Side-chain swaps in a minibinder for a metallo-beta-lactamase domain

The target is a metallo-beta-lactamase domain-containing protein from Gammaproteobacteria.

Target sequence: MTLDPNTIQTAPTQDQRFRNEAPNTHSGEGNLPAILWRYVTERIPDKTPSQALPIQPMQLSATAEATPMLYKISHSTVLLQLNGQYWLTDPVFSKRASPSQWFGPKRFHALPIELENIPPLAGIILSHDHYDHLDKQSVVALASRTQKFIVPLGVDKHLIAWGIPKEKIITLNWWQTTEHQGVRFTATPAQHFSGRGLKDRNQTLWASWAIQSPELNIFFSGDSGYFDGFKKIGDKLGPFDLTLVETGAYDEMWADIHMQPEQSLRAHLDLQGQYLIPIHNSSFDLALHSWYDPLERIAAAAKAYAVPLLTPEFGQGINLNDLAHSPALNQGWWKSFLPKDRPEFEVVPVKLASNK

Starting binder: MTREEKYEELEDLYNRLAFLLRLMQGFGFEETEQYRVVQELVDYLEDLAERARRDMENDDFDFGADEIEDYLNELAEIIREYLERLRR

Structure prediction before any mutation:
């Protein structure tokens, strides 16, 4: 599908910084003391697991096979075998999602494959520049084995600064499309932000992605709050055979940039998705919720709305030609790892972005 | 609580405030007094966490649970003072 240039809406900017399409409904700075007090004083049980989470070690051939496959390596790091090639999203193999490997959120599961064992890649797709999605060590180590980096506007500056040849970088604005190795990539709007340091707020674009092979239409959310753009993406680029939708790192105070699990389910429906994989959970402690809360809530929502939910273990291969018989379909690998004394919870109704 | 458990609390607090700082940047609050306060707390916690981590990796230095607790209590006093200054 080729987008009509006359309908392409570029990402808006203000003062040489990118901004979201939808206005934020965030609280103003006047509520920050209460937020700070909550973040200092609120104790959340089980932010990290008390026992090792399961992994399935990955063994990949050096040459990709024709069967389309998906492997979840970490919360936003997904390996895809599509159109006879390997592709990788948001590669983060460092221990911590942080500028420092001594401080910041530490991954609380083992990796199912070591960085050195990642096979040659047709492409790396980046959603945005945050440390839990763009890891310098990982990108630099993979660069010589990667044909193309497919990134939102401005993210190329990070890669170039790290020594990645400009010829390997394809940079897209929202609604722009590129094709590489028979797979089409469209950058789509997301409700988020960017920045890696003190003064670089929103100087690079963030994006979600439609990933379209000859056989499959896949959505990769990156990070996003809930917004009406998911319906627009579904209308223009859907239906999607599979959606990879962020489900984690949420708080009611920050709903503009991360979805509650019930909103992640709604986003999947807006996208006209068939199967849902919740991503952005179970790897790093990033918000005031338990490690299992995202999985419990999305599973309950998916069951309530009869949405097929795939929850693979890290490294568990999913055959994309046979999602209906996948061992990961409507299963709950985390349930045998739940703490005994955990709080009970019930599915909470989703608050959608307000209608105007 | 053990020394290791107190270190985990320290690291958890650092991670929460560092995440809050990143969110405040995303919303454009980096020129506010509130951002400056959170930045100073993150810097303080980073220094404290580095010292505590080195102590736990170096068995000949006794940075025990009581010392971590004292630093966490000092931080709580700093936050309380800040909140009282801003109370309306």
């Amino acid at each position: 599908m080729t987008l009509d240039p006359n309908t392409i809406q570029t990402a808006p900017t203000q003062d040489q910084r990118f901004r979201n399409e939808a206005p934020n409904t965030h609280s103003g700075e006047g509520n920050l003391p209460a937020i700070l007090w909550r973040y200092v004083t609120e104790r959340i049980p089980d932010k990290t697991p008390s026992q090792a989470l399961p992994i399935q070690p990955m063994q990949l051939s050096a040459t990709a096979e024709a069967t389309p496959m998906l492997y979840k390596i970490s919360h936003s790091t997904v390996l895809l075998q599509l159109n006879g090639q390997y592709w990788l999203t948001d590669p983060v193999f460092s221990k911590r999602a942080s500028p420092s490997q001594w401080f910041g959120p530490k991954r609380f599961h083992a990796l199912p494959i070591e960085l050195e064992n990642i096979p040659p890649l047709a492409g790396i797709i980046l959603s945005h520049d945050h440390y839990d999605h763009l890891d310098k060590q990982s990108v630099v180590a993979l660069a010589s084995r990667t044909q193309k980096f497919i990134v939102p506007l401005g993210v190329d500056k990070h890669l170039i600064a790290w020594g990645i040849p400009k010829e390997k970088i394809i940079t897209l604005n929202w609604w722009q499309t590129t094709e590489h190795q028979g797979v089409r990539f469209t950058a789509t709007p997301a409700q988020h932000f960017s920045g890696r340091g003190l003064k670089d707020r929103n100087q690079t674009l963030w994006a979600s992605w439609a990933i379209q092979s000859p056989e499959l239409n896949i959505f990769f959310s990156g990070d996003s709050g809930y917004f009406d753009g998911f319906k627009k993406i579904g209308d223009k680029l859907g239906p999607f055979d599979l959606t990879l939708v962020e489900t984690g790192a949420y708080d009611e105070m920050w709903a503009d940039i991360h979805m509650q699990p019930e909103q992640s389910l709604r986003a999947h429906l807006d996208l006209q998705g068939q199967y849902l994989i919740p991503i952005h959970n179970s790897s790093f402690d990033l918000a005031l919720h338990s490690w299992y809360d995202p999985l419990e809530r999305i599973a309950a929502a998916a069951k309530a709305y009869a949405v097929p939910l795939l929850t693979p273990e890290f490294g568990q291969g999913i055959n994309l030609n046979d999602l209906a018989h996948s061992p990961a379909l409507n299963q709950g690998w985390w349930k045998s790892f739940l703490p005994k004394d955990r709080p009970e919870f019930e599915v909470v109704p989703v608050k959608l972005a307000s209608n105007k | 609580m053990t020394r290791e458990e107190k270190y985990e609390e320290l690291e958890d607090l650092y991670n929460r405030l560092a995440f809050l700082l990143r969110l405040m940047q995303g919303f454009g609050f980096e020129e506010t007094e509130q951002y400056r306060v959170v930045q100073e707390l993150v810097d303080y916690l980073e220094d404290l966490a580095e010292r505590a981590r080195r102590d736990m990796e170096n068995d000949d230095f006794d940075f025990g649970a009581d010392e971590i607790e004292d630093y966490l209590n000092e931080l709580a006093e700093i936050i309380r003072e800040y909140l009282e200054r801003l109370r309306r």

Every structure and every effect on binding described here is a computer prediction, not a measurement.

Q: How does the binder variant Val38Ala + Leu83Lys compare with the parent sequence, meaning the best design so far?

A: Predicted affinity is lower, and the variant cannot be placed reliably on the target. In the parent, helix 2's Val38 grazes target Leu36, while helix 3's Leu83 rests against target Pro33 and Trp37. A charge may suit that nonpolar surface poorly, though neither swap is tested alone. Both are dropped.

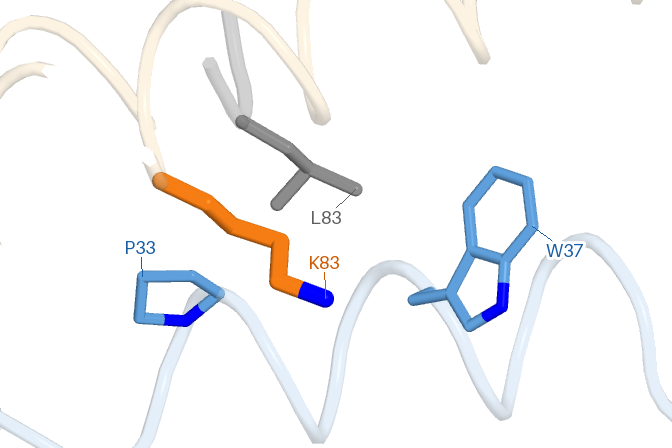
Leu83Lys near target Pro33 and Trp37, overlaid on the parent's pose, with the old side chain gray, the new one orange and target residues blue. Throughout, dashed lines are the polar contacts of just the one model drawn; some don't hold up in repeat predictions, and the text doesn't count them.

Q: What does Phe27Tyr do in helix 1?

A: Predicted affinity increases, and the swap is kept. Phe27 lies against target Asn24 and Trp254. Tyrosine retains both, reaches target His26, Ser27 and Ile257, and hydrogen-bonds to target Asp256, including its backbone. The added hydroxyl probably helps by finding a polar partner while the ring stays in place.

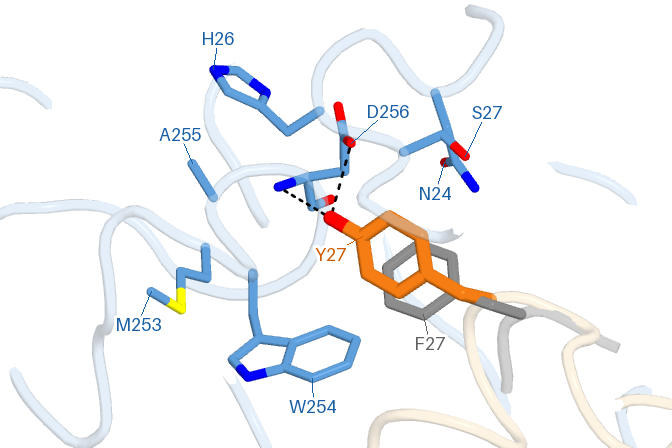
Phe27Tyr among target residues including Asn24, Trp254 and Asp256.

Q: How does Leu13Asn + Leu17Phe, both in helix 1, fare?

A: It underperforms badly in silico, with no dependable binding pose, and is discarded. Leu13 sits against target Val40, and Leu17 brushes target Leu36 and Val40. A polar amide may be unwelcome on this greasy patch, or the larger ring may not fit.

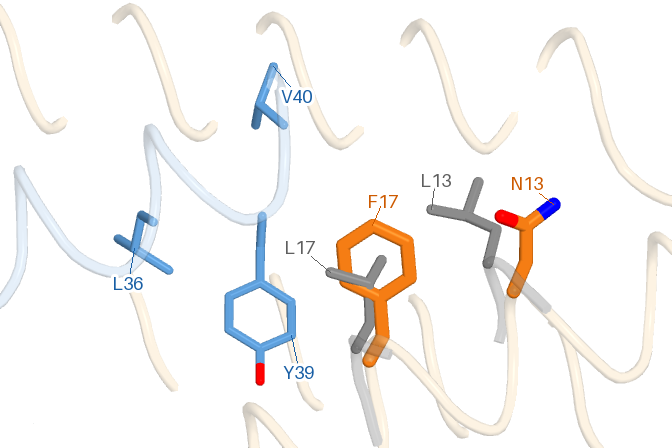
Leu13Asn + Leu17Phe beside target Leu36, Tyr39 and Val40.

Q: What follows from Phe29Tyr + Gln34Thr, in the loop after helix 1 and in helix 2?

A: Predicted affinity is much higher, and this becomes the parent sequence. Tyr29 keeps phenylalanine's contacts with target Glu29 and Leu32 and adds hydrogen bonds to the backbone of target Gly28 and Glu29. Thr34 touches target Leu36 as well as the Leu32 that glutamine meets. The new polar bonds, threonine's closer nonpolar fit, or both could account for the gain.

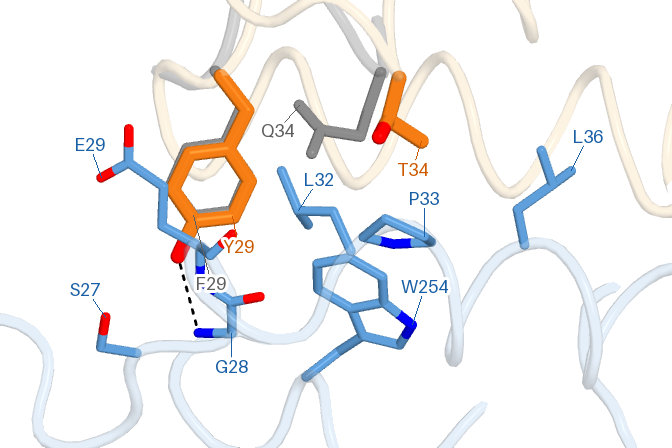
Phe29Tyr + Gln34Thr with target Gly28, Glu29, Leu32 and Leu36.

Q: What is the effect of Glu46Met + Arg80Lys, in helices 2 and 3?

A: Predicted affinity is about the same, so the parent stays. Binder position 46 meets target Phe103 before and after, and position 80 likewise meets target Trp37. Either aromatic ring seems content with more than one kind of long side chain.

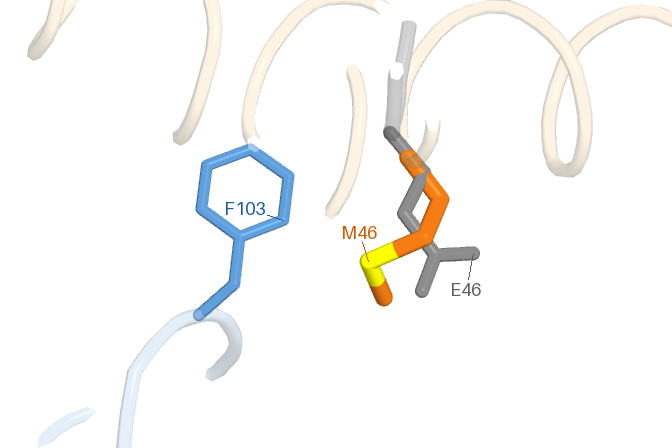
Glu46Met next to target Phe103.

Q: How does Tyr27Lys + Leu41Phe compare?

A: Predicted affinity decreases, and neither swap is kept. Lys27 forms a salt bridge with target Asp256 but gives up tyrosine's bond to that residue's backbone and its contacts with target Asn24 and His26. Position 41, in helix 2, only skims target Leu36 either way. The likeliest reading is that a charge pair cannot replace the ring and its hydroxyl.

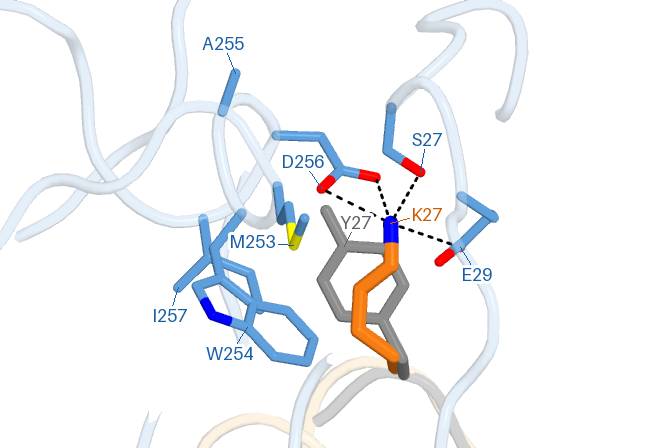
Tyr27Lys near target Trp254, Asp256 and Ile257.

Q: What happens with Leu83Val + Leu86Ala in helix 3?

A: The variant outperforms its parent in silico and replaces it. Val83 still meets target Pro33 and Trp37, Ala86 still meets Pro33, and binder Tyr82 now reaches that proline too. Smaller nonpolar side chains may let the helix settle closer without the charge that Lys83 brings.

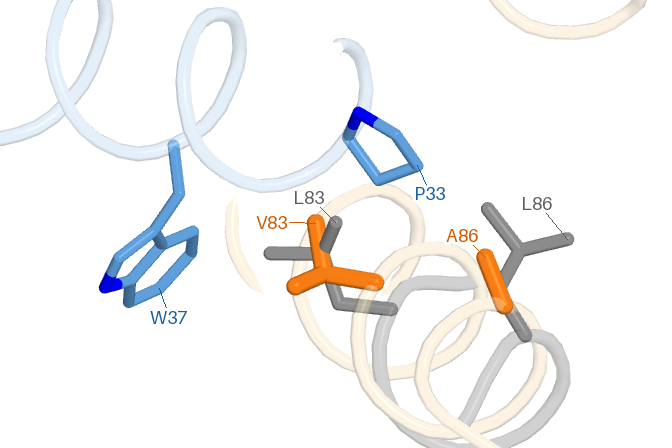
Leu83Val + Leu86Ala facing target Pro33 and Trp37.

Q: What about Leu23Ala + Met24Arg in helix 1?

A: Predicted affinity is far lower, so the parent stands. Leu23 spans target Trp254 and Ile257, whereas alanine reaches only Trp254. Binder Leu20 also loses Trp254, and Tyr27 loses Ile257. Arg24 keeps methionine's contact with target Leu32 and gains a hydrogen bond to the backbone of target Met253. That bond apparently cannot offset a thinned hydrophobic cluster, and the new charge may itself be costly.

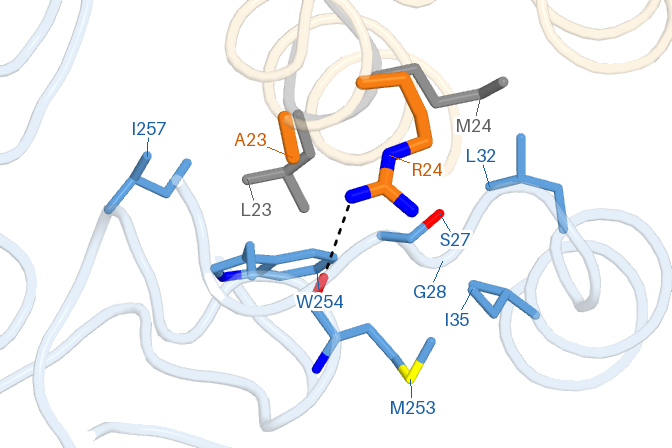
Leu23Ala + Met24Arg with target Leu32, Met253, Trp254 and Ile257.

Q: How does Arg16Leu + Thr34Ile perform?

A: Predicted affinity decreases sharply, the pose becomes uncertain, and the variant is set aside. In helix 1 of the parent, Arg16 hydrogen-bonds to the backbone of target Tyr39 and Glu42, which leucine's side chain cannot do. Isoleucine may also crowd the space Thr34 occupies beside target Leu32 and Leu36.

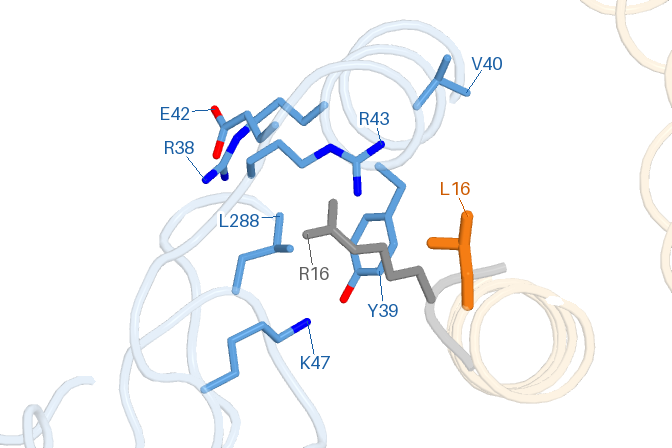
Arg16Leu amid target Tyr39, Glu42, Lys47 and Leu288.

Q: What comes of Ala49Thr + Ala76Val, in helices 2 and 3?

A: Predicted affinity is higher, and both swaps carry forward. Ala76 hardly reaches target Trp37, while valine fits against it. Position 49 goes the other way, its contact with target Phe103 fading. Better cover of the tryptophan is a plausible cause, though the pair is not separated.

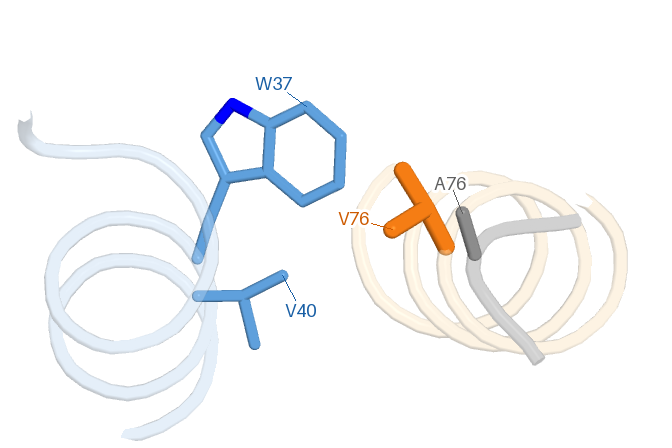
Ala76Val near target Trp37 and Val40.

Q: And Arg16Leu + Glu50Asp?

A: This variant underperforms in silico and is dropped. Leu16 preserves arginine's contacts with target Tyr39 and Leu288 but lacks its backbone hydrogen bonds, and binder Leu13 loses target Val40. In helix 2, Asp50 meets target Phe103, which glutamate only grazes. Both Arg16Leu variants fall behind, suggesting that arginine's bonds matter despite the like charge of nearby target Lys47.

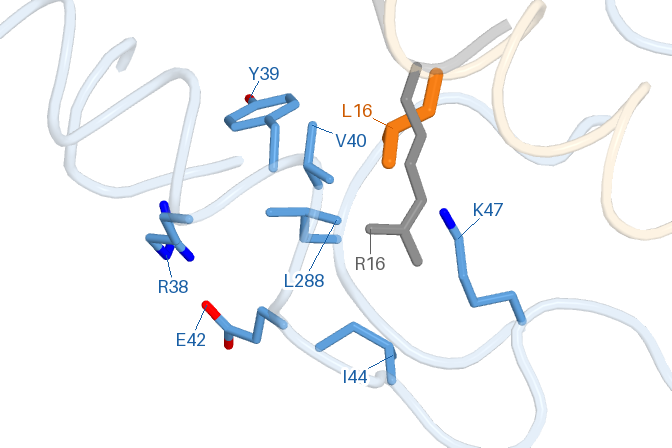
Arg16Leu with target Tyr39, Val40, Glu42 and Leu288.

Q: Where does Leu23Met + Glu50Tyr land?

A: Predicted affinity barely moves, and the parent remains. Met23 holds target Trp254 and Ile257 and adds Phe193, while Tyr50 leans on target Trp102, which glutamate scarcely reaches. Binder Arg53 gains a hydrogen bond to Trp102's backbone but nears the positive target Arg96, and binder Asn15 loses its bond to target Gly104. Gains and losses may cancel.

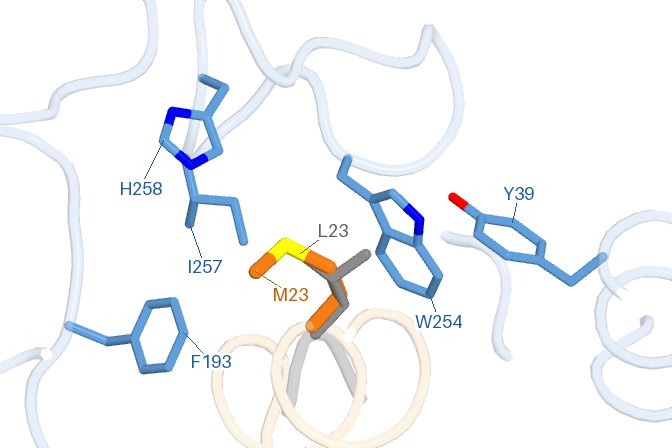
Leu23Met among target Phe193, Trp254 and Ile257.

Q: What does Phe19Tyr + Tyr29Leu bring?

A: It ties with the parent in silico and is not adopted. In helix 1, Tyr19 stays against target Leu286 and Ala287 and adds hydrogen bonds to target His258 and the backbone of Ala249. Leu29 still touches target Gly28 and Leu32 but forfeits tyrosine's backbone bonds. One hydroxyl may compensate for the other, or neither may matter much.

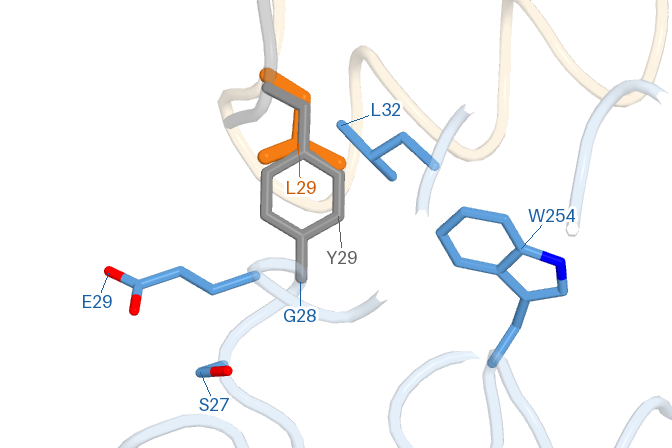
Tyr29Leu beside target Gly28, Glu29 and Leu32.

Q: How does Leu23Met + Thr32Ile do?

A: Predicted affinity is essentially unchanged, so neither swap stays. Met23 again adds target Phe193. In the binder's loop, Ile32 keeps threonine's contact with target Leu32 and also reaches target Glu29. Methionine appears to be an adequate substitute for Leu23, with no evident advantage.

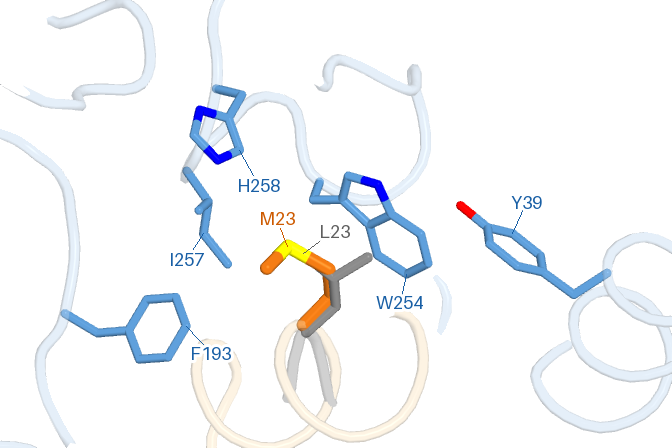
Leu23Met shown with target Tyr39, Phe193, Trp254 and Ile257.

Q: What does Gln39Ala change in helix 2?

A: Predicted affinity holds level, and the parent is retained. Gln39 only brushes target Leu198, and alanine has no consistent partner, so this peripheral contact seems dispensable.

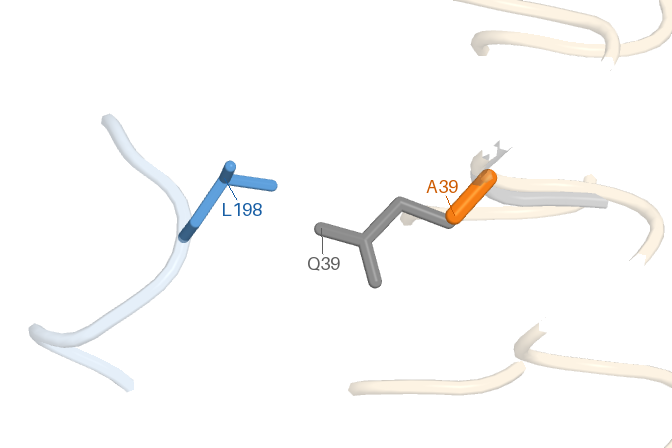
Gln39Ala near target Leu198.

The best design carries Phe27Tyr + Phe29Tyr + Gln34Thr + Ala49Thr + Ala76Val + Leu83Val + Leu86Ala. Its predicted affinity is far higher than the starting binder's, and its interface is modelled with confidence.

Final binder: MTREEKYEELEDLYNRLAFLLRLMQGYGYEETETYRVVQELVDYLEDLTERARRDMENDDFDFGADEIEDYLNELVEIIREYVERARR

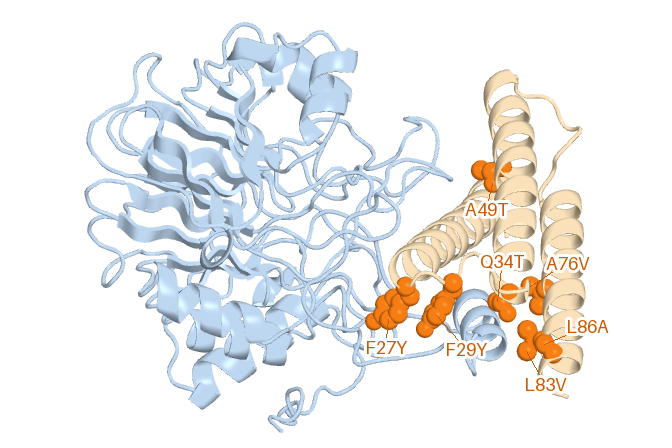
The whole final complex, with the target pale blue, the binder pale orange and side chains that differ from the start as orange spheres.

The predictions favor a binder that covers this target's nonpolar patches and hydrogen-bonds to its loops. The clearest case, isolated by a single swap, is tyrosine at binder position 27, against target Trp254 and bonded to Asp256. The other preferences are inferred from paired swaps. Position 23 suits leucine or methionine against target Trp254 and Ile257, and position 16 suits arginine, which reaches the backbone of target Tyr39 and Glu42. Tyr29 and Thr34 work well together around target Leu32, although Leu29 is tolerated alongside Tyr19. Over target Pro33, Trp37 and Val40, the predictions favor Leu13 and compact nonpolar residues at 76, 83 and 86.

Binder positions 32, 39, 46 and 80 look more forgiving. The changes to avoid, on these predictions, are charged or polar side chains on the hydrophobic patches, shrinking position 23 to alanine, and giving up the backbone hydrogen bonds of Arg16 or Tyr27.